The target is the acyl-CoA thioesterase YciA from Yoonia ponticola.

Target sequence: MLRRPAAAARRSQCSMSHAPKDILTRGQERGSHGRQQDEGVLVIRTIAMPADTNPSGDIFGGWLMSQMDLAAGNMAGRVSQGRCATVSVEALQFLRPVKVGDEVTLYATLRKVGRTSMRIHVDAWGRPRYSDKAAKVTDADFVFVALDEEGNARPVFDT

Starting minibinder: GKKRRVTFVVEREDEDGNIKEVIFTPVYDKYQRLIKLEAEGEEEQFNKPGKYKVKVESSEYID

Computed backbone of the complex, before any changes:
């Protein structure tokens, strides 16, 4: 049972060999399972340090929020080529704790560009120091607004 | 000049149904880059996995 039964393919109509965009289909297929598919850009990779803990010794809350905001802001600044500000954080999930010594990697994905706004998805992954396996620790959507030099909202692509 | 301060108000519901809140206030360097968020309140109550609601507050000030 090594061969598939539907082997009677007809090739008399090879007009698809002239289709230049099979790359889009292959890219979508191959990218659907990895975190570095066409959507995610590595923005931050760092090690959680003892100085990043709260009094109970956990890496959670403010440090991770600041890393996520920095990651989204970095992408927003590059997209709009200017000043930006966070205006909302949506769908925030904390899935797993981060421990001192974990390698934390943050990916940013540009989901939508409005007239003055940018929706950027951030997901963070933690890898225990002596493991080769990473797991998602949090994700959220950040909305940034492009600003002019007076601090007012401006079109994203109008510098 | 005119500057912006973006504060995160993070909420969760505890086991008894009470809403707990922590306020994360930004600290910026001289290049207006976010260094860290400092917590006001009981940050350790926000060390559990779960879904959290976030309100973003923005204010302007003259430096």
């Amino acid at each position: 049972m090594l061969r598939r039964p539907a082997a009677a393919a007809r090739r008399s109509q090879c007009s698809m060999s002239h289709a230049p965009k099979d790359i889009l289909t292959r890219g979508q297929e191959r990218g659907s399972h990895g975190r570095q598919q066409d959507e995610g850009v590595l923005v931050i990779r760092t090690i959680a340090m003892p100085a990043d803990t709260n009094p109970s010794g956990d890496i959670f809350g403010g440090w991770l929020m600041s890393q996520m905001d920095l990651a989204a802001g970095n992408m927003a600044g590059r997209v709009s080529q200017g000043r930006c500000a966070t205006v909302s954080v949506e769908a925030l999930q904390f899935l797993r704790p981060v421990k001192v010594g974990d390698e934390v990697t943050l990916y940013a994905t540009l989901r939508k560009v409005g007239r003055t706004s940018m929706r950027i998805h951030v997901d963070a992954w933690g890898r225990p120091r002596y493991s080769d396996k990473a797991a998602k620790v949090t994700d959220a959507d950040f909305v940034f607004v492009a600003l002019d030099e007076e601090g007012n909202a401006r079109p994203v692509f109008d510098t | 000049g005119k500057k912006r301060r973006v504060t995160f108000v993070v909420e969760r519901e505890d086991e008894d149904g009470n809403i707990k809140e922590v306020i994360f206030t930004p600290v910026y360097d001289k290049y207006q880059r976010l260094i860290k968020l400092e917590a006001e309140g009981e940050e350790e109550q926000f060390n559990k996995p779960g879904k959290y609601k976030v309100k973003v507050e923005s204010s302007e000030y003259i430096d």

Every structure and binding outcome here comes from computational prediction rather than measurement.

## Round 1: Three strands

What do K2N, L37Y and V54L do to the starting binder? Its Lys2 grazes the target's Arg83, Leu37 rests against target Gly62, Met65 and Ser66, and Val54 meets target Val89 and Leu92.

Result: Predicted affinity falls, and the starting design remains the parent. The model cannot place the variant reliably, though larger side chains at 37 and 54 may crowd the interface.

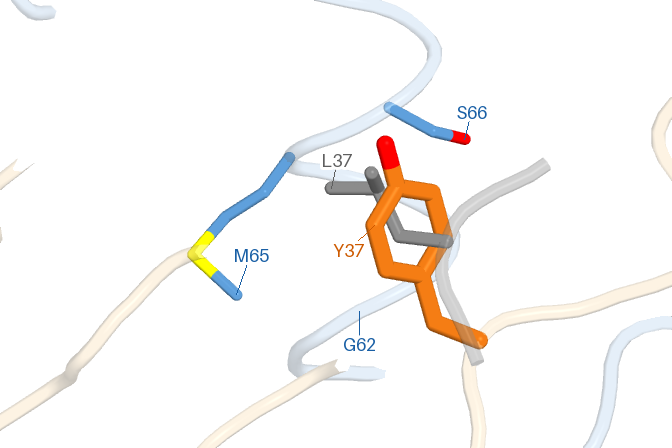
L37Y beside target Gly62, Met65 and Ser66, with the old side chain gray, the new one orange and target residues blue. The close-ups each come from a single predicted structure, whose polar contacts are dashed; the text goes by what most predictions agree on, which may be fewer bonds.

## Round 2: Moving aromatics

How does the binder fare with V6Y, F24N and E44Y? Val6 and Glu44 brush the target's Thr86 and Asn54, respectively, while Phe24 covers target Gly61 and Gly62.

Result: The trio is predicted to diminish binding and is dropped. No dependable pose emerges. Glycines leave backbone exposed, which a flat ring may cover better than a small polar amide.

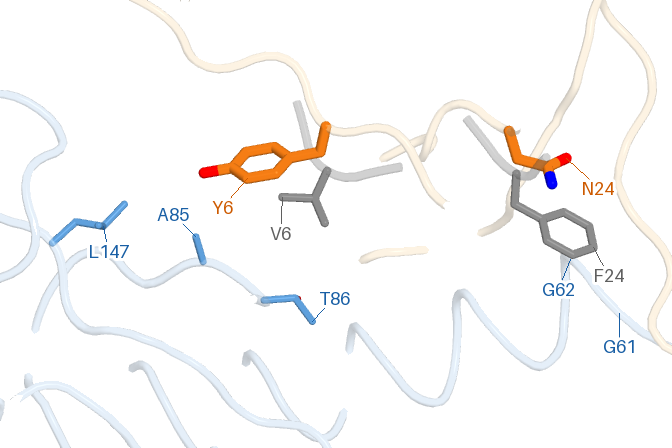
F24N and V6Y, laid onto the parent's pose, with target Gly61, Gly62 and Thr86.

## Round 3: A serine and a valine

What happens with F8S and N47V? The binder's Phe8 spans target Met65, Asp69, Thr86 and Val89, and its Asn47 leans on target Phe60.

Result: By the model, this variant is less likely to bind, so the parent stays. Its placement is uncertain, but serine probably leaves much of the ring's space empty.

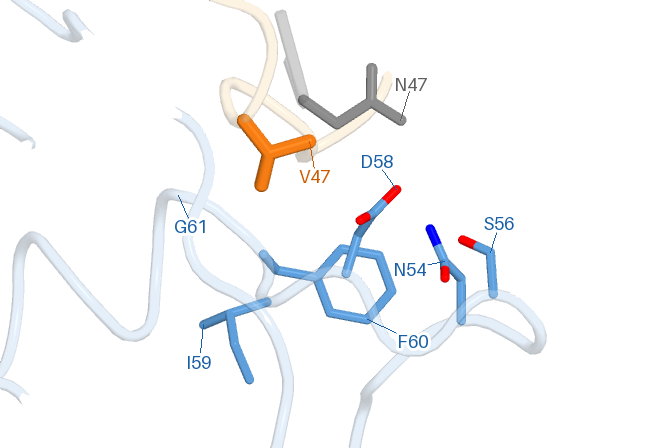
N47V near target Ile59, Phe60 and Gly61.

## Round 4: Positions 8, 51 and 52

How does F8S behave alongside K51F and Y52L? Besides Phe8's patch around target Met65, this involves Lys51, against target Gln93, and Tyr52, against target Leu92 and Phe94.

Result: Predicted affinity drops and the parent is kept. There is no trustworthy pose to inspect. Removing two interface rings may cost more than a new one at 51 repays.

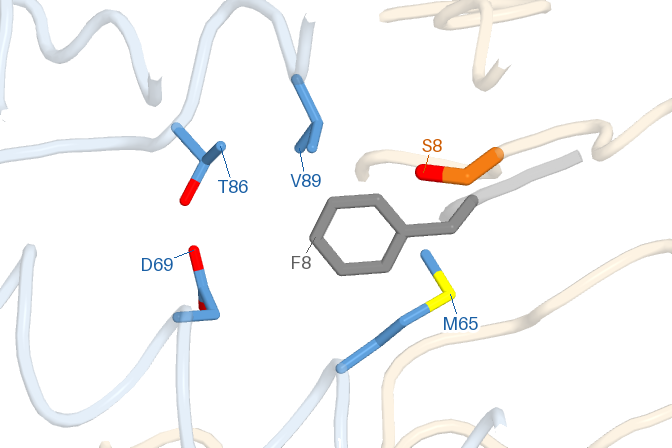
F8S with target Met65, Asp69, Thr86 and Val89.

## Round 5: Leucine at 8

What about K2L, F8L and P49S? Lys2 skims the target's Arg83, Phe8 lies on the patch around target Met65, and Pro49 touches target Leu95.

Result: These mutations are predicted to diminish binding and are discarded. The docking is unresolved. Leucine is hydrophobic but may lack phenylalanine's reach, and losing proline could loosen the binder's loop.

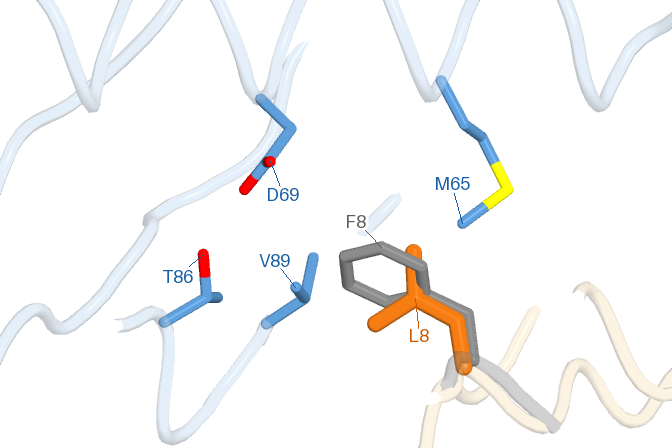
F8L facing target Met65, Asp69, Thr86 and Val89.

## Round 6: Lysine at 8

What follows from F8K, V54T and E60Q? Phe8 and Val54 share the target's Val89, while Glu60 has no lasting partner on the target.

Result: The model rates binding less likely and settles on no clear pose, so the parent stands. Lysine could in principle pair with target Asp69, but polar groups at 8 and 54 probably suit their greasy neighbours poorly. Phe8 has never changed alone, so its share is uncertain.

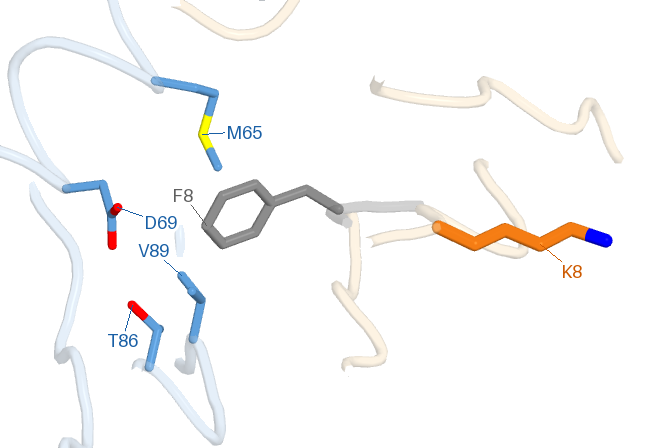
F8K, laid onto the parent's pose, with target Met65, Asp69 and Val89.

## Round 7: Positions 24 and 56

What if F24L accompanies V56Y? Phe24 lies over the target's Gly61 and Gly62, and Val56 sits against target Val87 and Ser88.

Result: Predicted affinity falls, and neither mutation is kept. Without a reliable pose, one guess is that leucine covers the glycines less well while tyrosine is too bulky beside the target's strand.

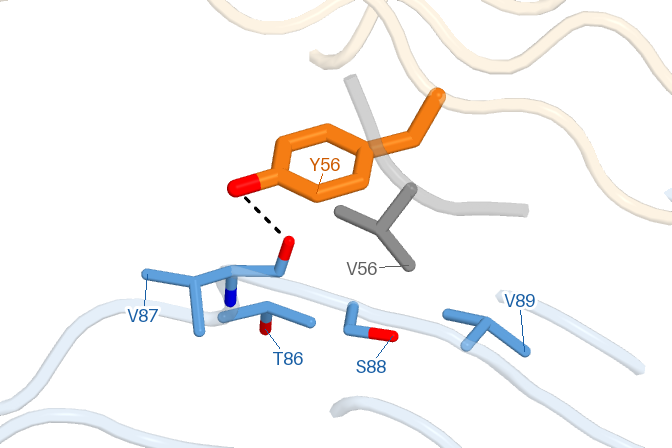
V56Y along target Thr86, Val87, Ser88 and Val89.

## Round 8: Positions 49 and 56

How do P49A and V56L compare with the parent? Pro49 contacts the target's Leu95, and Val56 its Val87 and Ser88.

Result: The pair is less likely to bind, by the model, and is set aside. The complex is poorly defined. Valine favors strands and proline stiffens loops, so either swap could disturb the binder's shape.

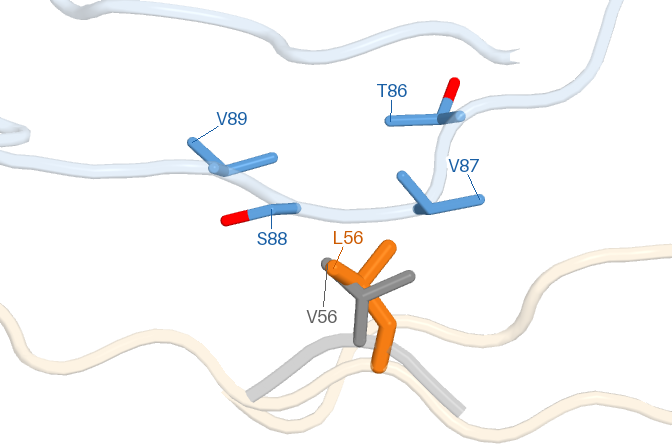
V56L next to target Val87 and Ser88.

## Round 9: Hydrophobic swaps

What comes of L34I, L37F and V54I? Leu34 touches target Ser66 and Leu70, Leu37 target Gly62, Met65 and Ser66, and Val54 target Val89 and Leu92.

Result: The set is predicted to diminish binding, leaving the parent unchanged. No convincing pose appears. All three stay hydrophobic, which suggests that shape matters too.

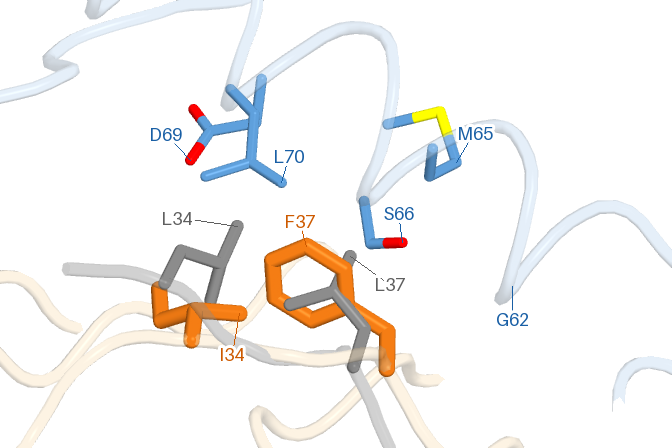
L37F and L34I with target Gly62, Met65, Ser66 and Leu70.

## Round 10: Two glutamines and a glycine

What is the effect of L34Q, F46G and N47Q? Leu34 rests on the target's Ser66 and Leu70, Phe46 only grazes target Gly61, and Asn47 contacts target Phe60.

Result: Predicted affinity rises sharply, and this becomes the parent. Gln34 hydrogen-bonds to target Ser66. Gln47 bonds to the backbone of target Ile59 and Val98 and nestles against Phe94, Pro97 and Val98, while Gly46 makes only light contacts.

The binder's Pro26 and Tyr28 also reach target Ser66, Tyr28 with a hydrogen bond to its backbone, while Leu37 leaves target Met65 and Ser66. The interface seems to reseat, perhaps helped by glycine's flexibility, but no single mutation can be credited.

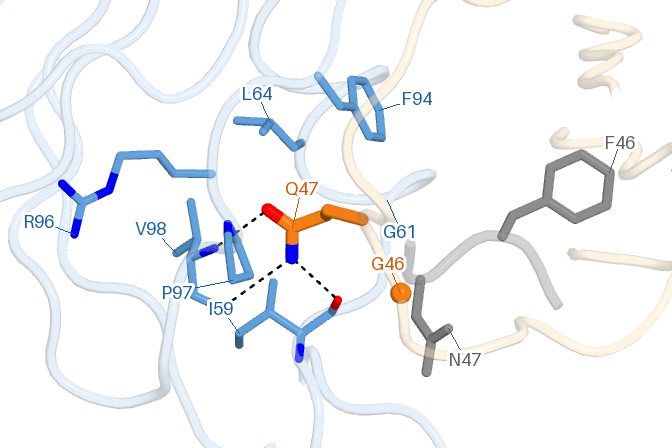
N47Q and F46G among target Ile59, Gly61, Phe94, Pro97 and Val98.

## Round 11: Positions 26, 34 and 47

Where do P26A, Q34L and Q47S lead? Pro26 touches the target's Ser66, Gln34 hydrogen-bonds to it, and Gln47 holds the backbone of target Ile59 and Val98.

Result: They are predicted to boost binding, and all three carry forward. The restored Leu34 lies against target Ser66, Ala26 just brushes it, and Ser47 skims target Ile59 and Gly61. These thinner contacts do not explain the gain, but the glutamines' hydrogen bonds appear dispensable.

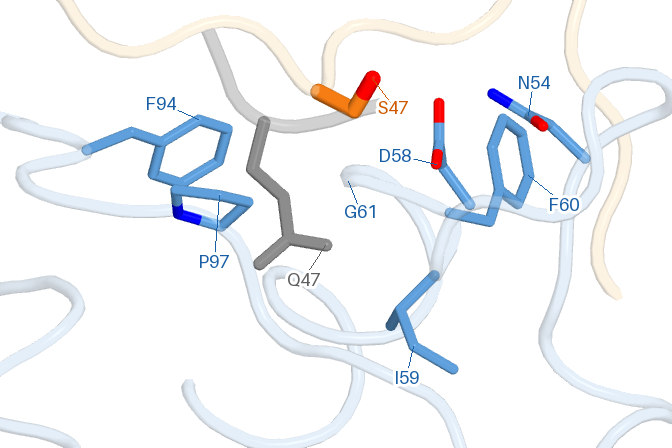
Q47S near target Ile59, Gly61, Phe94 and Pro97.

## Round 12: Positions 6, 24 and 44

How does the new parent take V6L, F24N and E44K? Val6 lightly touches target Asp69 and Thr86, Phe24 covers target Phe60, Gly61 and Gly62, and Glu44 grazes target Phe60.

Result: Predicted affinity falls, so the parent stays. Leu6 and Lys44 firm up their contacts, and binder Ser59 gains one with target Thr86. However, Asn24 keeps only a faint touch on target Gly62, binder Phe8 loses target Asp69 and Val89, and Val56 loses target Thr86. Reduced packing by the two phenylalanine positions plausibly outweighs the gains.

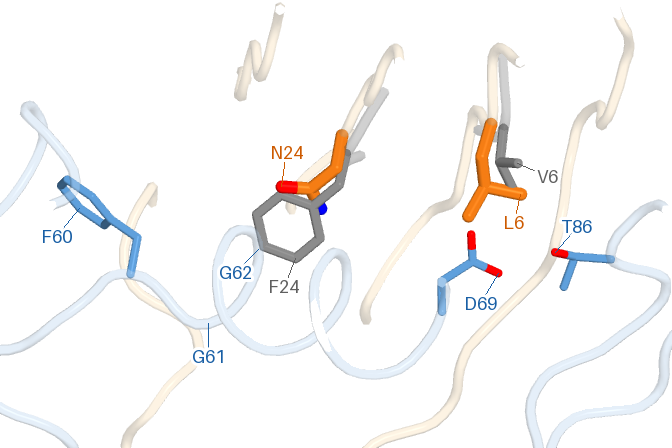
F24N and V6L with target Phe60, Gly61, Gly62, Asp69 and Thr86.

## Round 13: The tyrosines at 28 and 61

What do G1P, Y28V and Y61V change? Gly1 brushes target Arg83. Tyr28 lies across target Ser66, Asp69 and Leu70, hydrogen-bonding to Asp69 and the Ser66 backbone. Tyr61 meets target Arg83 and Leu147 and bonds to the Cys84 backbone.

Result: The variant is far less likely to bind, by the model, and is rejected. None of the new residues holds a steady contact. Binder Ser47 gains a bond to the target's Val98 backbone, but Arg4 and Ser59 lose theirs to target Thr86. Arg4 also gives up its salt bridge with target Asp69 and nears the like-charged Arg83. Valine probably cannot replace tyrosine's combination of reach, ring and hydroxyl.

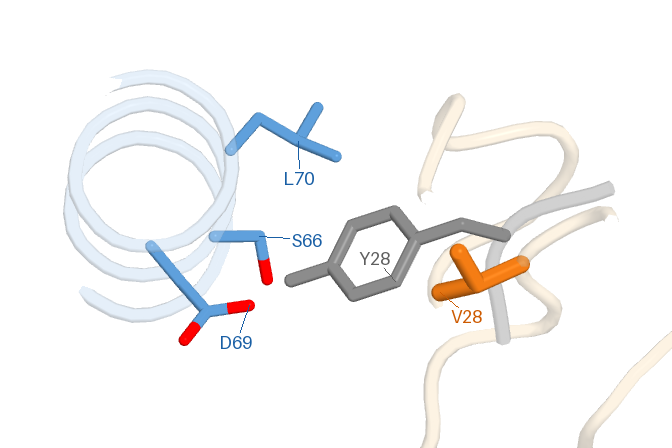
Y28V opposite target Ser66, Asp69 and Leu70.

## Round 14: Positions 1 and 54

What happens with G1R and V54Y? Gly1 skims the target's Arg83, and Val54 sits among target Met65, Val89 and Leu92.

Result: The pair is predicted to diminish binding and goes no further. Arg1 still only grazes target Arg83, and Tyr54 keeps target Met65 and Leu92 but loses Val89. Binder Gln32 and Pro49 pick up target Asn74 and Pro97, respectively. As with the other replacements at 54, the fit may be poorer than valine's.

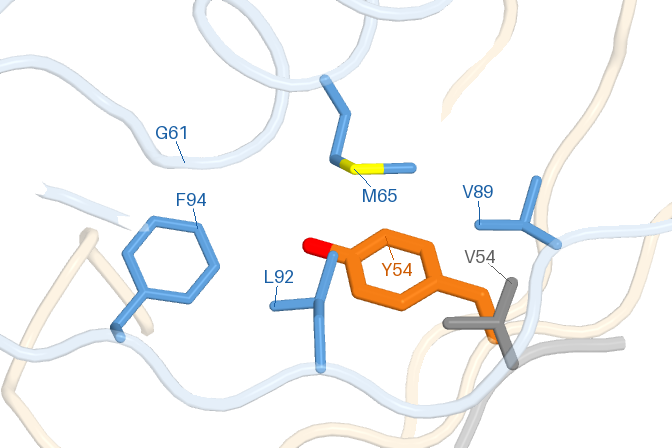
V54Y with target Met65, Val89 and Leu92.

## Round 15: Aromatics in the loop

How do Q45W and G46F fare? Gln45 has no persistent target contact, and Gly46 lightly touches target Gly61 and Phe94.

Result: Predicted affinity rises, giving a new parent. Phe46 nestles among target Phe60, Gly61, Gly62, Leu92 and Phe94, with a backbone-to-backbone hydrogen bond to Gly61. Binder Phe24 gains target Met65, and Glu44 gains target Ser56.

The starting design also has Phe46, yet there it hardly reaches the target, so the altered loop may now present it better. Trp45 makes no steady contact but could help indirectly.

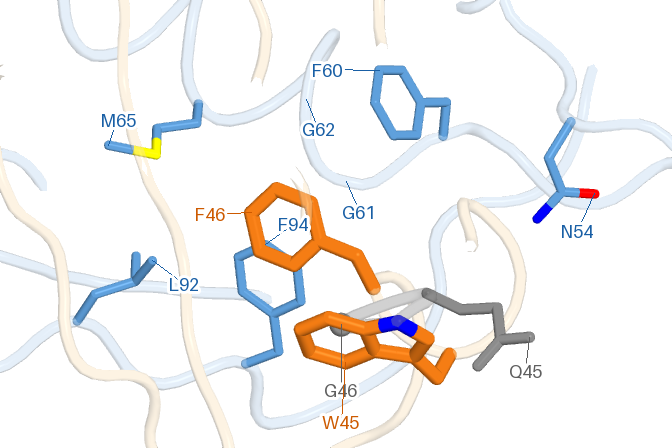
G46F and Q45W with target Phe60, Gly61, Gly62, Leu92 and Phe94.

## Round 16: Positions 10 and 61

What is the effect of V10E and Y61M? Val10 grazes target Met65, while Tyr61 contacts target Arg83 and Leu147 and hydrogen-bonds to the Cys84 backbone.

Result: Predicted affinity falls steeply, and the parent is retained. Met61 keeps only target Arg83, and Glu10 brushes target Met65 and Leu92. Binder Phe46 loses packing against target Phe60 and Gly61, and Glu44 loses target Ser56. Both the missing tyrosine and a charge beside hydrophobic residues could contribute.

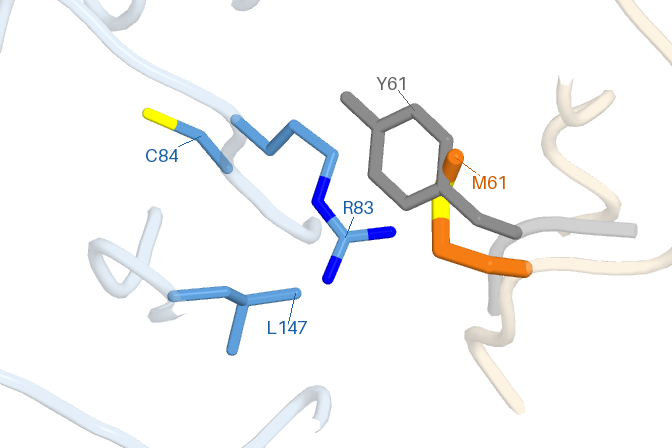
Y61M beside target Arg83, Cys84 and Leu147.

## Round 17: Moving an arginine

What do R4M and Q32R bring? Arg4 forms a salt bridge with target Asp69, hydrogen-bonds to target Thr86 and touches target Phe144. Gln32 skims target Leu70 and Asn74.

Result: Predicted affinity is essentially unchanged, so the parent stays. Met4 rests on target Ala85, and Arg32 remains as peripheral as glutamine. The salt bridge may be worth less than it looks, although the mutations could offset each other.

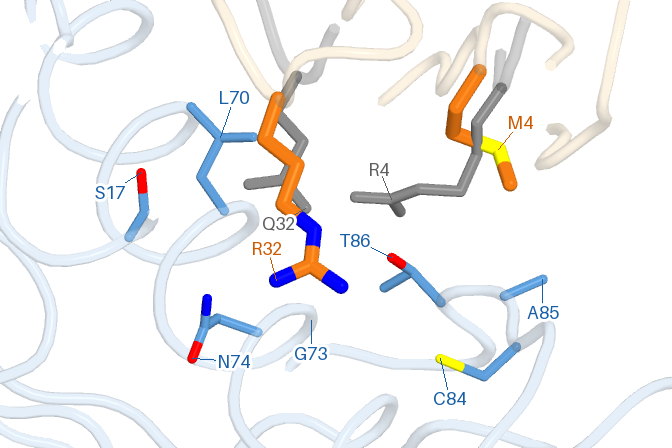
R4M and Q32R with target Leu70, Asn74, Ala85 and Thr86.

## The final design

The best design comes from round 15: GKKRRVTFVVEREDEDGNIKEVIFTAVYDKYQRLIKLEAEGEEEWFSKPGKYKVKVESSEYID

It differs from the start by P26A, Q45W and N47S, since positions 34 and 46 return to their original residues. Its predicted affinity is far higher, and its interface is modelled with confidence.

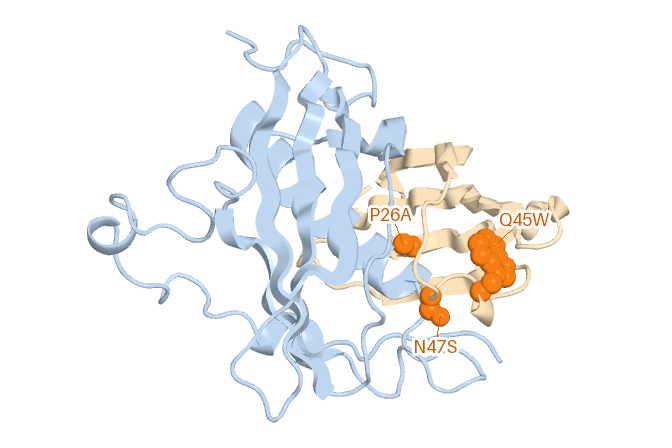
The final complex, with the target pale blue, the binder pale orange and side chains that differ from the start as orange spheres.

## What this target wants

The predictions favor aromatic rings over the target's central surface: binder Phe24 and Phe46 around target Phe60 and the glycines, and Phe8 against target Met65, Asp69 and Val89. They also favor tyrosines that both pack and hydrogen-bond, with Tyr28 at target Ser66 and Asp69, and Tyr61 at target Arg83 and Cys84.

Along the target's stretch from Thr86 to Leu95, the modelled interface uses compact Val54 and Val56, plus Pro49 and backbone hydrogen bonds from Gly50 and Tyr52. Leucines at binder positions 34 and 37 cover the target's helix, and a small serine suffices at 47. Arg4's charge looks optional.

The predictions argue against shrinking the interface rings, enlarging residues 37, 54 or 56, and placing polar groups against the hydrophobic patch. Because every round combines mutations, these preferences remain inferences.